# Side-chain substitutions in a minibinder against a NUDIX protein

The target was a NUDIX domain-containing protein from Eubacteriales, possibly a single domain of a larger chain.

Target sequence: MMKHDCCFNKENNRFRYRTGAILIHDGKMLFVRSKFGGYYYMLGGGVHMGETSAACIEREFLEETGIEARAERLAVVCENFFLGVGGVIDGMDCHTLEFYYTMSLCGDVSRCRQFTDDGEELVWLPVEDIPDSDVKPAFIREIIHRILHDKETIHVIEERDRRSED

Starting minibinder, 82 residues: EKLKSEVLPVEVKIQLPDGDVLTLRGQMRPDPKNPGVYMVELETDDGTVTMYPRPPDPDKPFKFDNSDDDDDDVTIKVTPLQ

Backbone model:
């Protein structure tokens, strides 16, 4: 309430601006294991009005893990389009701009929390396992090695709600 | 008929912040501890997960309350199975 997400609605369209963290330590990438089981998702969150996406992911990372990390490189820019399901977004045309940063820890990894505030487990997955793991967003599976070896920002477009019309 | 809790089988769609939708099966029932409040029990690979969504609106899909929170948590849509 005191801070506002970079989010707005116009008619049936909803825009959001989000970040995510690609933090590799000792050959493993940090994820959150969903309490609904079966998948892992990246730490991240909505960008607030007046903050950079780099500041946002550093803030979100500290809030969730209890340890500081620095945003290093903007590795992925994703234009993400999907049909909203449930809640206040049900039936809306969602359009999310997503920035993903590689991160470096500013402290001892042993001080990282084991669970988020919502009680979901923080998990370190070996990078070599990511292509075969149910991670979200799914495009990370396909480009994680490219993210690690190339220094260019990768542009991704995701359209999830494509109807298959006969 | 005595006072029996009704258990309604449901499909639950959980939309992740990245837009992916996970579809689960579960049961919706009144919360025995809070009259007028419903809970949803989901069967997952790791066992049963219980959620306490807001009371249902009879004219809308059941939803998880995230209207007052700006975080990117999941959204939930509950549909009775028929």
């Amino acid at each position: 309430m005191m801070k506002h997400d970079c989010c707005f609605n116009k008619e049936n369209n909803r825009f959001r601006y989000r970040t995510g963290a690609i933090l590799i330590h000792d050959g493993k990438m940090l994820f959150v294991r969903s309490k609904f089981g079966g998948y892992y998702y990246m730490l991240g969150g909505g960008v607030h009005m007046g903050e950079t996406s780099a500041a946002c992911i550093e803030r979100e990372f500290l809030e969730e893990t209890g340890i500081e990390a620095r945003a290093e490189r903007l590795a992925v820019v994703c234009e993400n389009f999907f049909l909203g399901v449930g809640g206040v977004i049900d039936g809306m045309d969602c359009h999310t701009l997503e920035f993903y940063y590689t991160m470096s820890l500013c402290g001892d990894v042993s001080r990282c929390r084991q669970f988020t505030d919502d009680g979901e487990e923080l998990v370190w997955l070996p990078v070599e396992d990511i292509p075969d793991s149910d991670v979200k967003p799914a495009f990370i599976r396909e480009i994680i090695h490219r993210i690690l070896h190339d220094k260019e920002t990768i542009h991704v477009i995701e359209e999830r709600d494509r109807r298959s019309e006969d | 008929e005595k006072l029996k809790s009704e258990v309604l089988p449901v499909e639950v769609k959980i939309q992740l912040p990245d837009g992916d939708v996970l579809t689960l099966r579960g049961q919706m029932r009144p919360d025995p501890k809070n009259p007028g409040v419903y809970m949803v029990e989901l069967e997952t690979d790791d066992g049963t997960v219980t959620m306490y969504p807001r009371p249902p609106d009879p004219d809308k899909p059941f939803k998880f309350d995230n209207s007052d929170d700006d975080d990117d948590d999941v959204t939930i849509k509950v549909t009775p199975l028929q």

The site on the target included two glycine-rich loop segments, one around Phe36 and the other running from Val85 to Asp90. Basic residues, among them Arg16, Arg18, Lys136 and Arg160, lay alongside. All structures were computed, and every effect on binding was inferred from those models rather than measured. Each variant was built on the running best, initially the starting design, and compared with it.

## Gln15Val/Val49Ile/Asp72Trp

Gln15Val/Val49Ile/Asp72Trp was expected to reduce affinity sharply and was discarded. The binder's Gln15 had hydrogen-bonded to the target backbone at Leu83 and Val85, Val49 had rested on target Phe36, and Asp72 had formed salt bridges with target Arg16 and Arg18. Valine and tryptophan could not reproduce those polar interactions, but the variant could not be placed reliably on the target, leaving the cause uncertain.

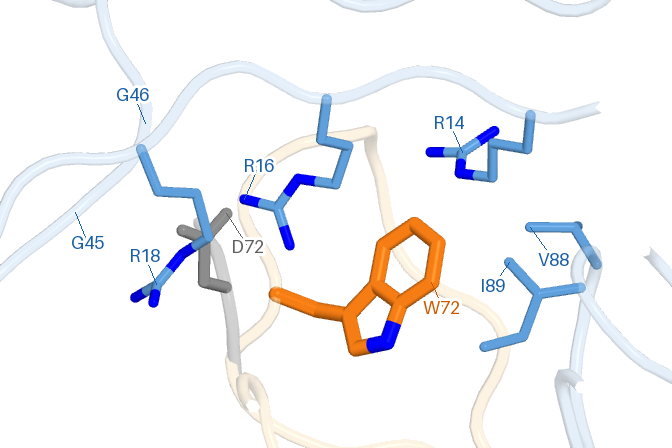
Asp72Trp near target Arg14, Arg16 and Arg18, with the old side chain gray, the new one orange and target residues blue. In every panel, a dashed line is a polar contact in that particular model; the discussion ignores those that don't recur across predictions.

## Asp18Leu/Gly19Val/Thr44Trp

A large loss of affinity was also predicted for Asp18Leu/Gly19Val/Thr44Trp, which was dropped. The binder's Asp18 had paired with target Arg160, Gly19 had grazed Phe82 and Arg160, and Thr44 had leaned on Phe36. Lost charge or added bulk could have been responsible; no dependable model of the complex emerged to distinguish them.

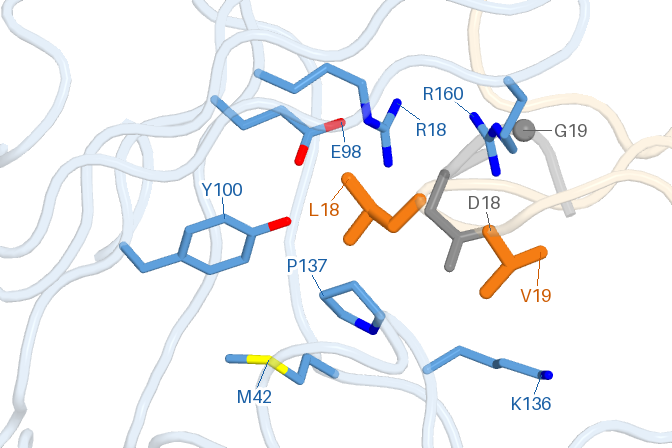
Asp18Leu and Gly19Val near target Lys136, Pro137 and Arg160.

## Leu24Arg/Pro56Thr

Leu24Arg/Pro56Thr was expected to enhance affinity and became the running best. Neither original side chain had made steady contact, nor did Thr56. The binder's Arg24, however, reached from the second strand to hydrogen-bond with the target backbone at Phe36 and Gly37. A long hydrogen-bond donor suits exposed loop carbonyls, and this plausibly outweighed the salt bridges lost from binder Asp18 and Asp72, although neither substitution was tested alone.

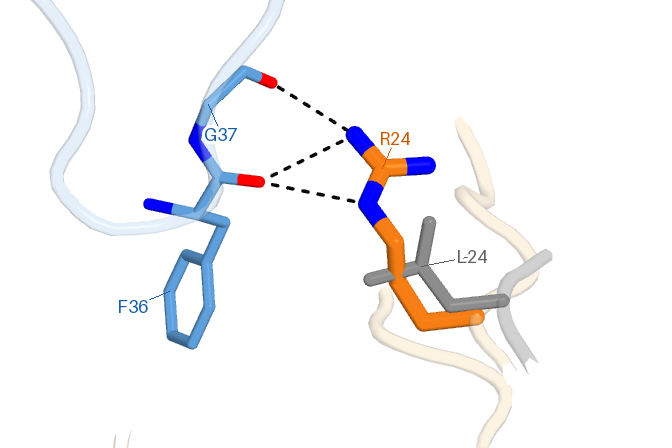
Leu24Arg beside target Phe36 and Gly37.

## Val21Trp/Ile76His

With Val21Trp/Ile76His, predicted affinity fell, and the running best stood. The binder's Val21 had packed against target Val85, whereas tryptophan lay against Glu165. His76, like the isoleucine before it, only brushed target Gly86 and Gly87. Binder Met51 and Val74 also left target Phe36, suggesting poorer nonpolar packing on both loops.

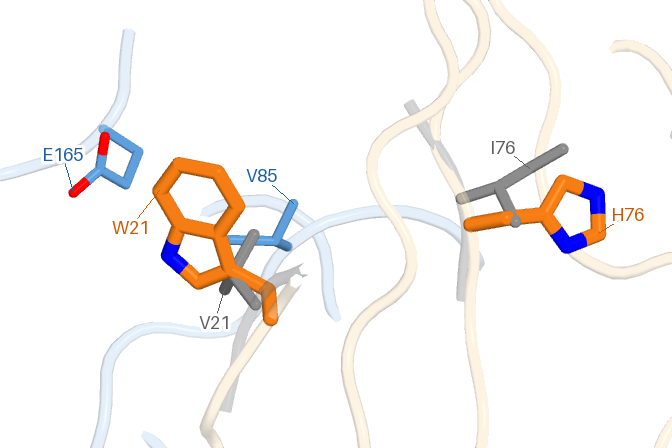
Ile76His and Val21Trp, with target Val85 and Glu165.

## Lys63Leu

On its own, Lys63Leu was expected to enhance affinity, and it was carried forward. Lysine, in the binder's fifth strand, had found no lasting partner. Leucine packed against target Asp90, and binder Thr56 now met target Val88. Despite the nearby acid, a compact nonpolar side chain apparently fitted this loop better than a flexible positive one.

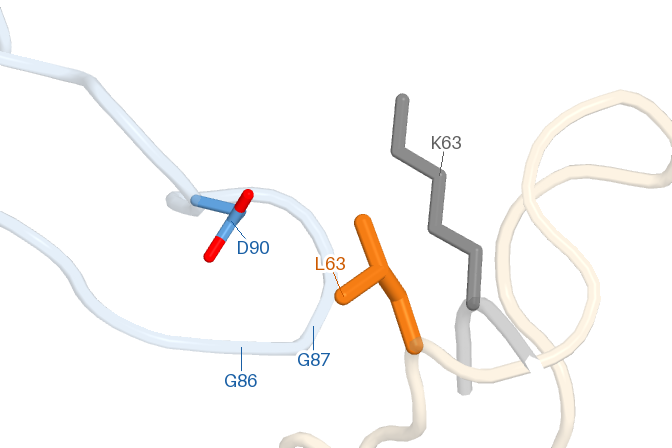
Lys63Leu near target Gly86, Gly87 and Asp90, with the old binder laid onto the new pose.

## Ile14Val/Leu63Lys

Ile14Val/Leu63Lys was expected to reduce affinity and was not kept. The binder's Val14 still touched target Phe36, but restoring lysine removed the contact with target Asp90, and binder Thr56 withdrew from Gly87 and Val88. This mirrored the preceding variant and supported leucine at position 63, without excluding a cost from the smaller valine.

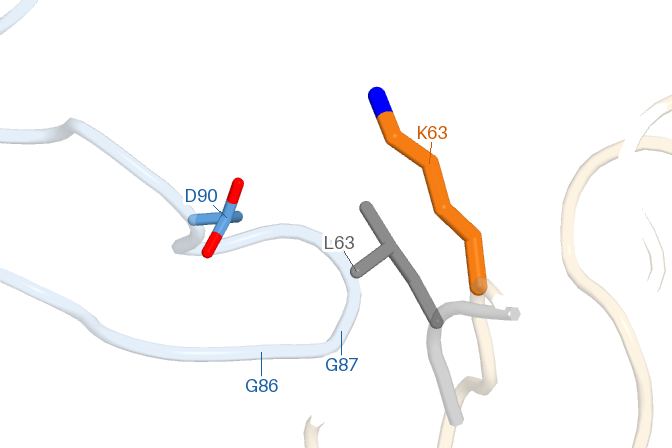
Leu63Lys near target Gly86, Gly87 and Asp90.

## Asp73Val/Lys77Glu

Lower affinity was predicted for Asp73Val/Lys77Glu, so it was set aside. The binder's loop residue Asp73 had formed salt bridges with target Arg16 and Arg18, while valine made no steady contact. In the sixth strand, Lys77 had packed on target Val85 and paired with Asp90; glutamate instead brought like charges together. Both substitutions probably eroded charge complementarity.

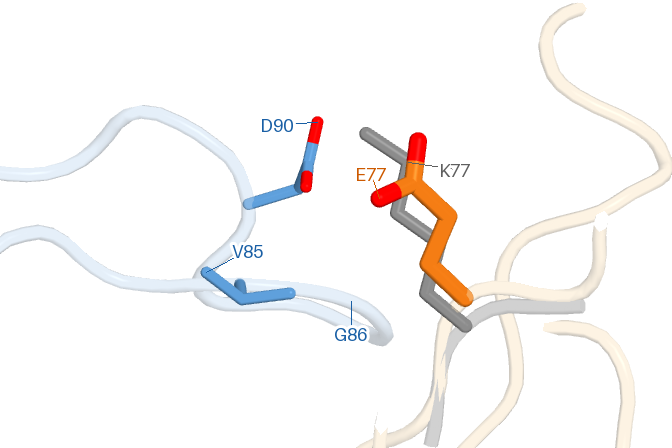
Lys77Glu beside target Val85, Gly86 and Asp90.

## Gly19Phe/Leu22Tyr

Gly19Phe/Leu22Tyr was expected to reduce affinity greatly and was rejected, although both new side chains gained contacts. The binder's Phe19 packed against target Tyr41, Lys136 and Pro137. Tyr22 kept leucine's contact with target Tyr39 and hydrogen-bonded to Asp134 and Lys136. Meanwhile, binder Gln15 lost its hydrogen bond to target Leu83, suggesting that accommodating the rings disturbed the first strand.

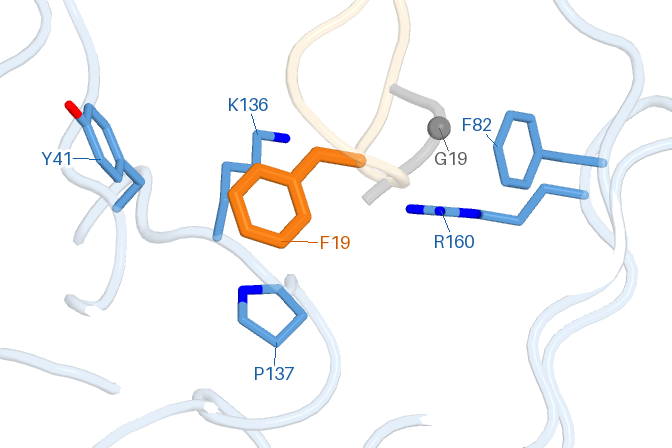
Gly19Phe among target Tyr41, Phe82, Lys136, Pro137 and Arg160.

## Asp46Met/Met51His/Asp73Ser

Modelled affinity declined with Asp46Met/Met51His/Asp73Ser, leaving the running best unchanged. The binder's Met46 merely packed on target Arg33, where aspartate had made a salt bridge, and His51 retained methionine's contact with target Phe36. Ser73 gave up target Arg16 and Arg18. Binder Asp72 picked up Arg18, but apparently did not compensate for the missing acids.

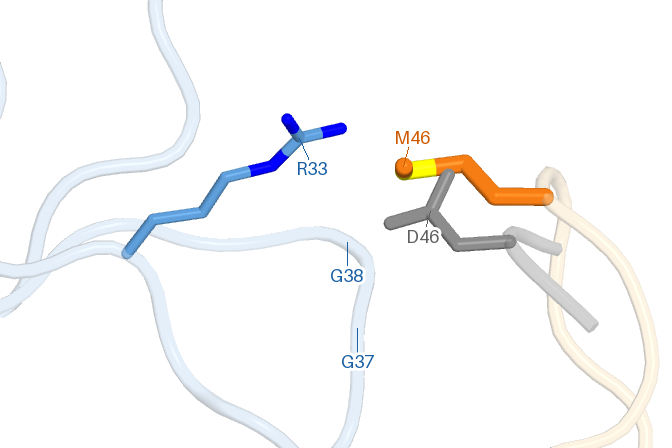
Asp46Met near target Arg33, Gly37 and Gly38.

## Arg24Leu/Thr75Val

Arg24Leu/Thr75Val was expected to reduce affinity and was abandoned. The binder's Leu24 touched target Phe36 but could not supply arginine's hydrogen bonds to that loop. Val75 preserved threonine's packing on target Gly86, Gly87 and Ile89, yet lacked the hydroxyl that had bonded to the Val85 backbone. Packing seemed a poor replacement for hydrogen bonding, though the two effects were not separated.

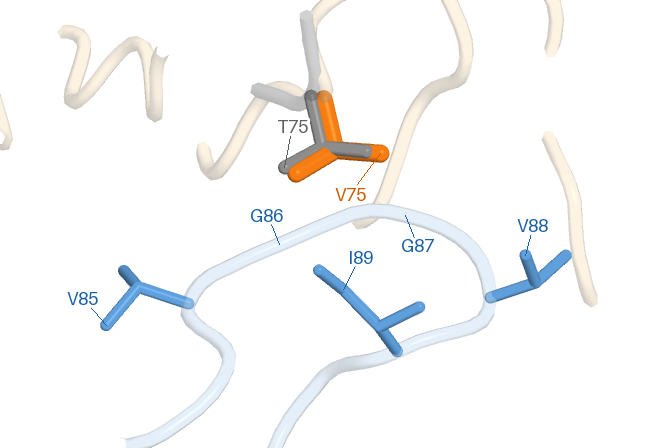
Thr75Val against the target loop from Val85 to Ile89.

## Gln15Val/Gly19Phe

For Gln15Val/Gly19Phe, the prediction was a steep drop in affinity, and the pair was discarded. The binder's Val15 still touched target Phe82 and Val85 but made none of glutamine's hydrogen bonds. Phe19 again lay against target Tyr41, Lys136 and Pro137, and binder Ile76 lost its backbone bond to target Gly87. Each substitution had now appeared in two strongly unfavorable variants, but never alone.

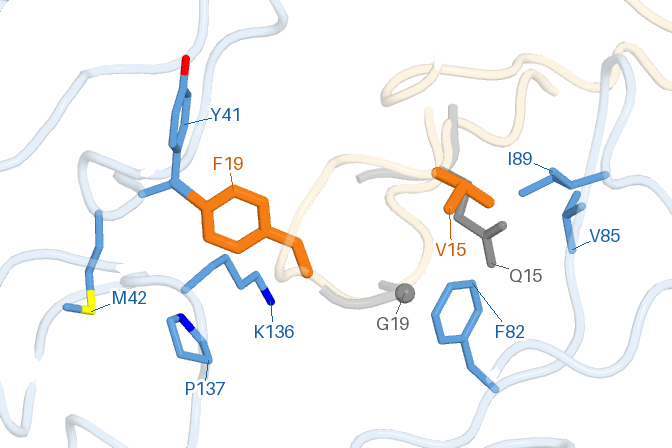
Gln15Val and Gly19Phe near target Tyr41, Phe82, Val85, Lys136 and Pro137.

## Thr75Ala

Thr75Ala alone was expected to reduce affinity, so threonine stayed. Alanine still packed on target Gly86 and Ile89 but lost Gly87 and the hydrogen bond to Val85. Binder Asp65 and Asp46 also lost their respective bonds to target Val88 and Arg33. Since valine had likewise lacked it, the hydroxyl was the likeliest reason to prefer threonine.

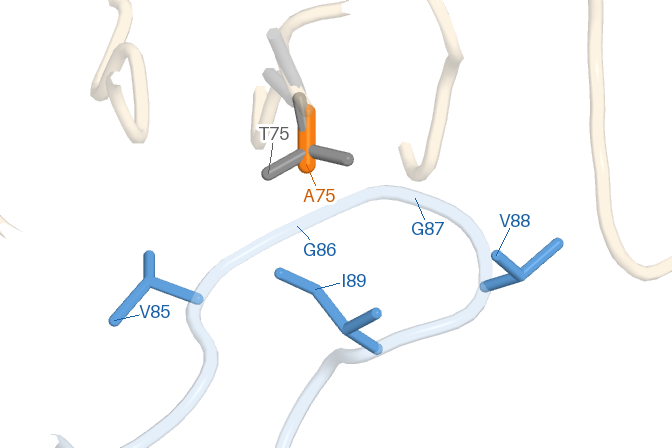
Thr75Ala against the target loop from Val85 to Ile89.

## Asp18Gln/Asp45Pro/Asp65Gln

Asp18Gln/Asp45Pro/Asp65Gln was expected to enhance affinity and took over as the running best. The binder's Gln18 kept a main-chain hydrogen bond to target Asn80 and added one to Arg160, while leaving Pro137. Pro45 packed on target Gly37 and Gly38, where aspartate had made no stable contact. Gln65 retained the hydrogen bond to the target's Val88 backbone and also packed against that residue. A closer fit to both loops was a plausible explanation, since glycines leave room for a proline ring to approach.

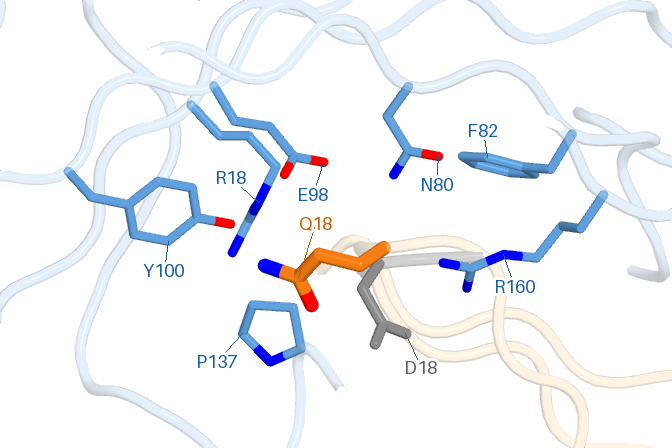
Asp18Gln near target Arg18, Asn80, Pro137 and Arg160.

## Arg24Trp/Asn66Asp/Lys77Met

Arg24Trp/Asn66Asp/Lys77Met lowered predicted affinity and was not retained. The binder's Trp24 exchanged arginine's hydrogen bonds for packing on target Phe36. Met77 held on to target Val85 but could not form the salt bridge with Asp90. Asp66 gained a salt bridge to target Lys35, which asparagine had scarcely reached, but this was apparently insufficient.

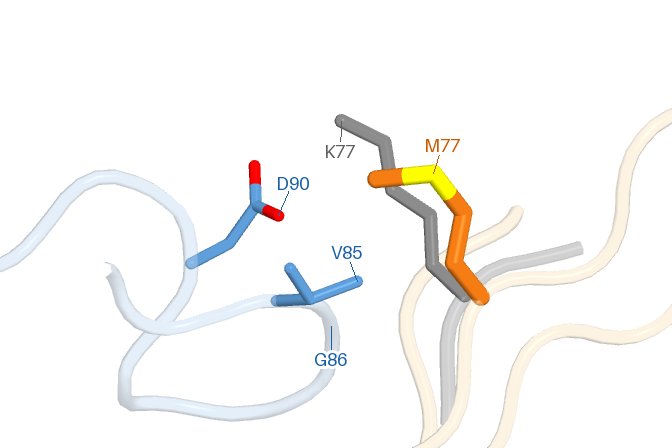
Lys77Met beside target Val85, Gly86 and Asp90.

## Lys13Leu/Leu16Tyr/Asp46Tyr

Lys13Leu/Leu16Tyr/Asp46Tyr was expected to reduce affinity markedly and was dropped. The binder's Leu13 kept lysine's contact with target Val85, and Tyr46 added Arg33 to the existing Gly37 contact. Leu16 had sat against target Tyr39 and Lys136; tyrosine packed among Phe36, Tyr39 and Tyr41 and hydrogen-bonded to Ser34 and Glu120. Binder Val21, Pro45 and Gln65 each lost an interaction, hinting that the rings shifted the binder, though the contacts did not explain so large a penalty.

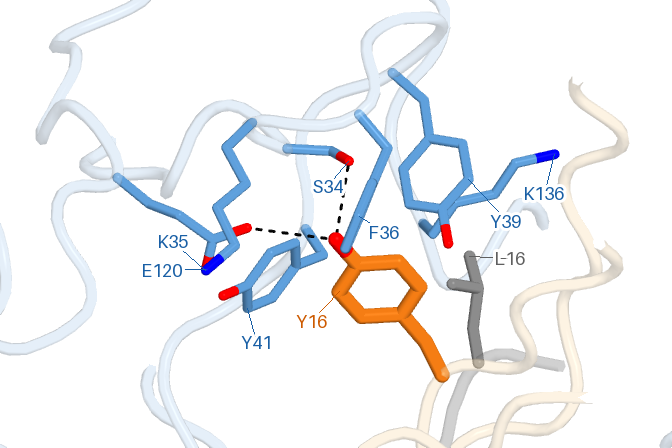
Leu16Tyr among target Ser34, Phe36, Tyr39, Tyr41 and Glu120.

## Pro45Leu/Phe64Ser

A substantial reduction in affinity was expected from Pro45Leu/Phe64Ser, which was also rejected. The binder's Leu45 hardly reached target Gly38, where proline had fitted against both Gly37 and Gly38. Ser64 lost the backbone-to-backbone hydrogen bond that Phe64 had made with target Gly87. Serine has the same main-chain groups, so the phenyl ring may have helped position the fifth strand.

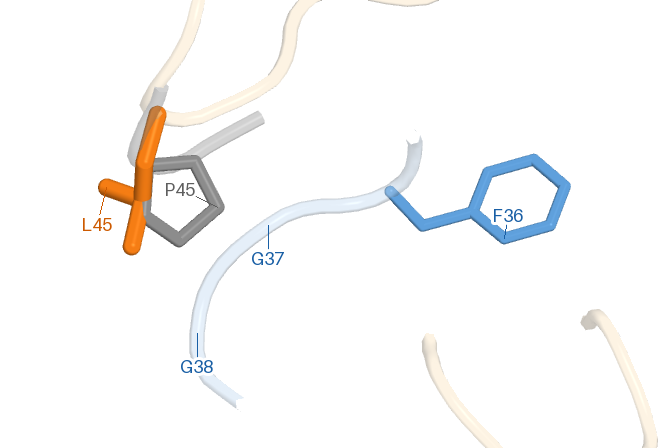
Pro45Leu near target Phe36, Gly37 and Gly38.

## Gln18Asp

Gln18Asp was expected to leave affinity essentially unchanged, and the running best kept glutamine. The binder's Asp18 made the same main-chain hydrogen bonds to target Asn80 and Arg160, with added packing on Lys136 and Pro137. The earlier gain from Asp18Gln/Asp45Pro/Asp65Gln therefore probably came from Pro45, Gln65 or both.

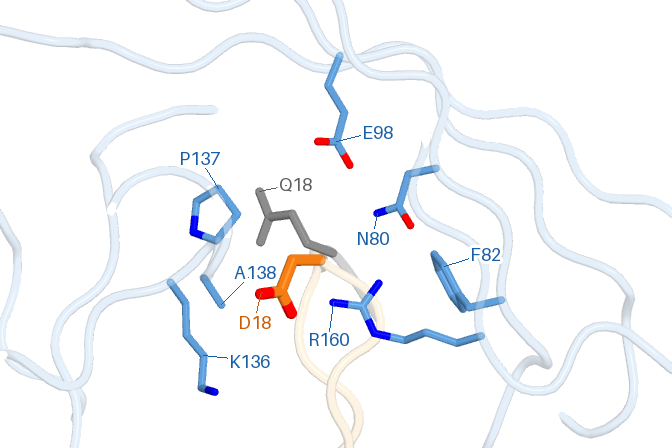
Gln18Asp near target Asn80, Lys136, Pro137 and Arg160.

## The final design

The best design overall carried Asp18Gln/Leu24Arg/Asp45Pro/Pro56Thr/Lys63Leu/Asp65Gln. Its interface was modelled with confidence, and it was expected to have much higher affinity than the starting design.

Final sequence: EKLKSEVLPVEVKIQLPQGDVLTRRGQMRPDPKNPGVYMVELETPDGTVTMYPRPTDPDKPFLFQNSDDDDDDVTIKVTPLQ

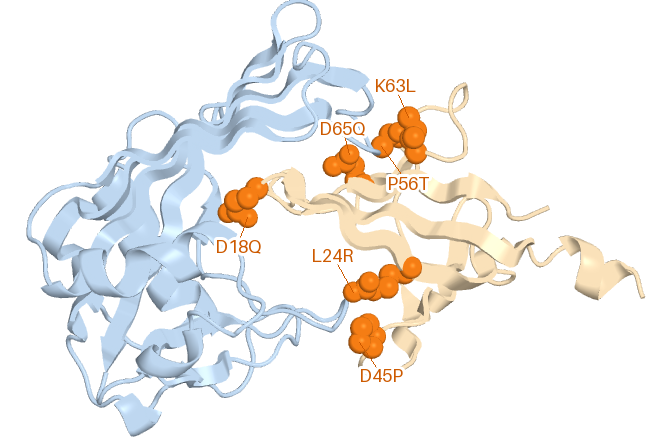
The final complex, with the target pale blue, the binder pale orange and side chains that differ from the start as orange spheres.

## What the predictions favored

The predictions favored a binder that gripped both glycine-rich loops through backbone hydrogen bonds and close packing. Along target Leu83 to Asp90, this meant polar groups at binder Gln15, Thr75 and Gln65, compact nonpolar Leu63, and main-chain bonds from Phe64 and Ile76 to Gly87. Single substitutions supported Leu63 and Thr75 directly; the other preferences rested on combined changes.

Around target Phe36, the favored arrangement was a largely nonpolar surface including binder Ile14, Leu22, Leu42, Met51 and Val74, with Arg24 donating hydrogen bonds and Pro45 lying against the glycines. Matched charges were favored at binder Asp73, facing target Arg16 and Arg18, and at Lys77, facing Asp90. Binder position 18 accepted either aspartate or glutamine.

The models argued against stripping away these hydrogen-bonding groups, placing an acid opposite target Asp90, or introducing large aromatic rings at binder positions 16, 19, 21 and 22, where new contacts came with losses elsewhere and lower predicted affinity.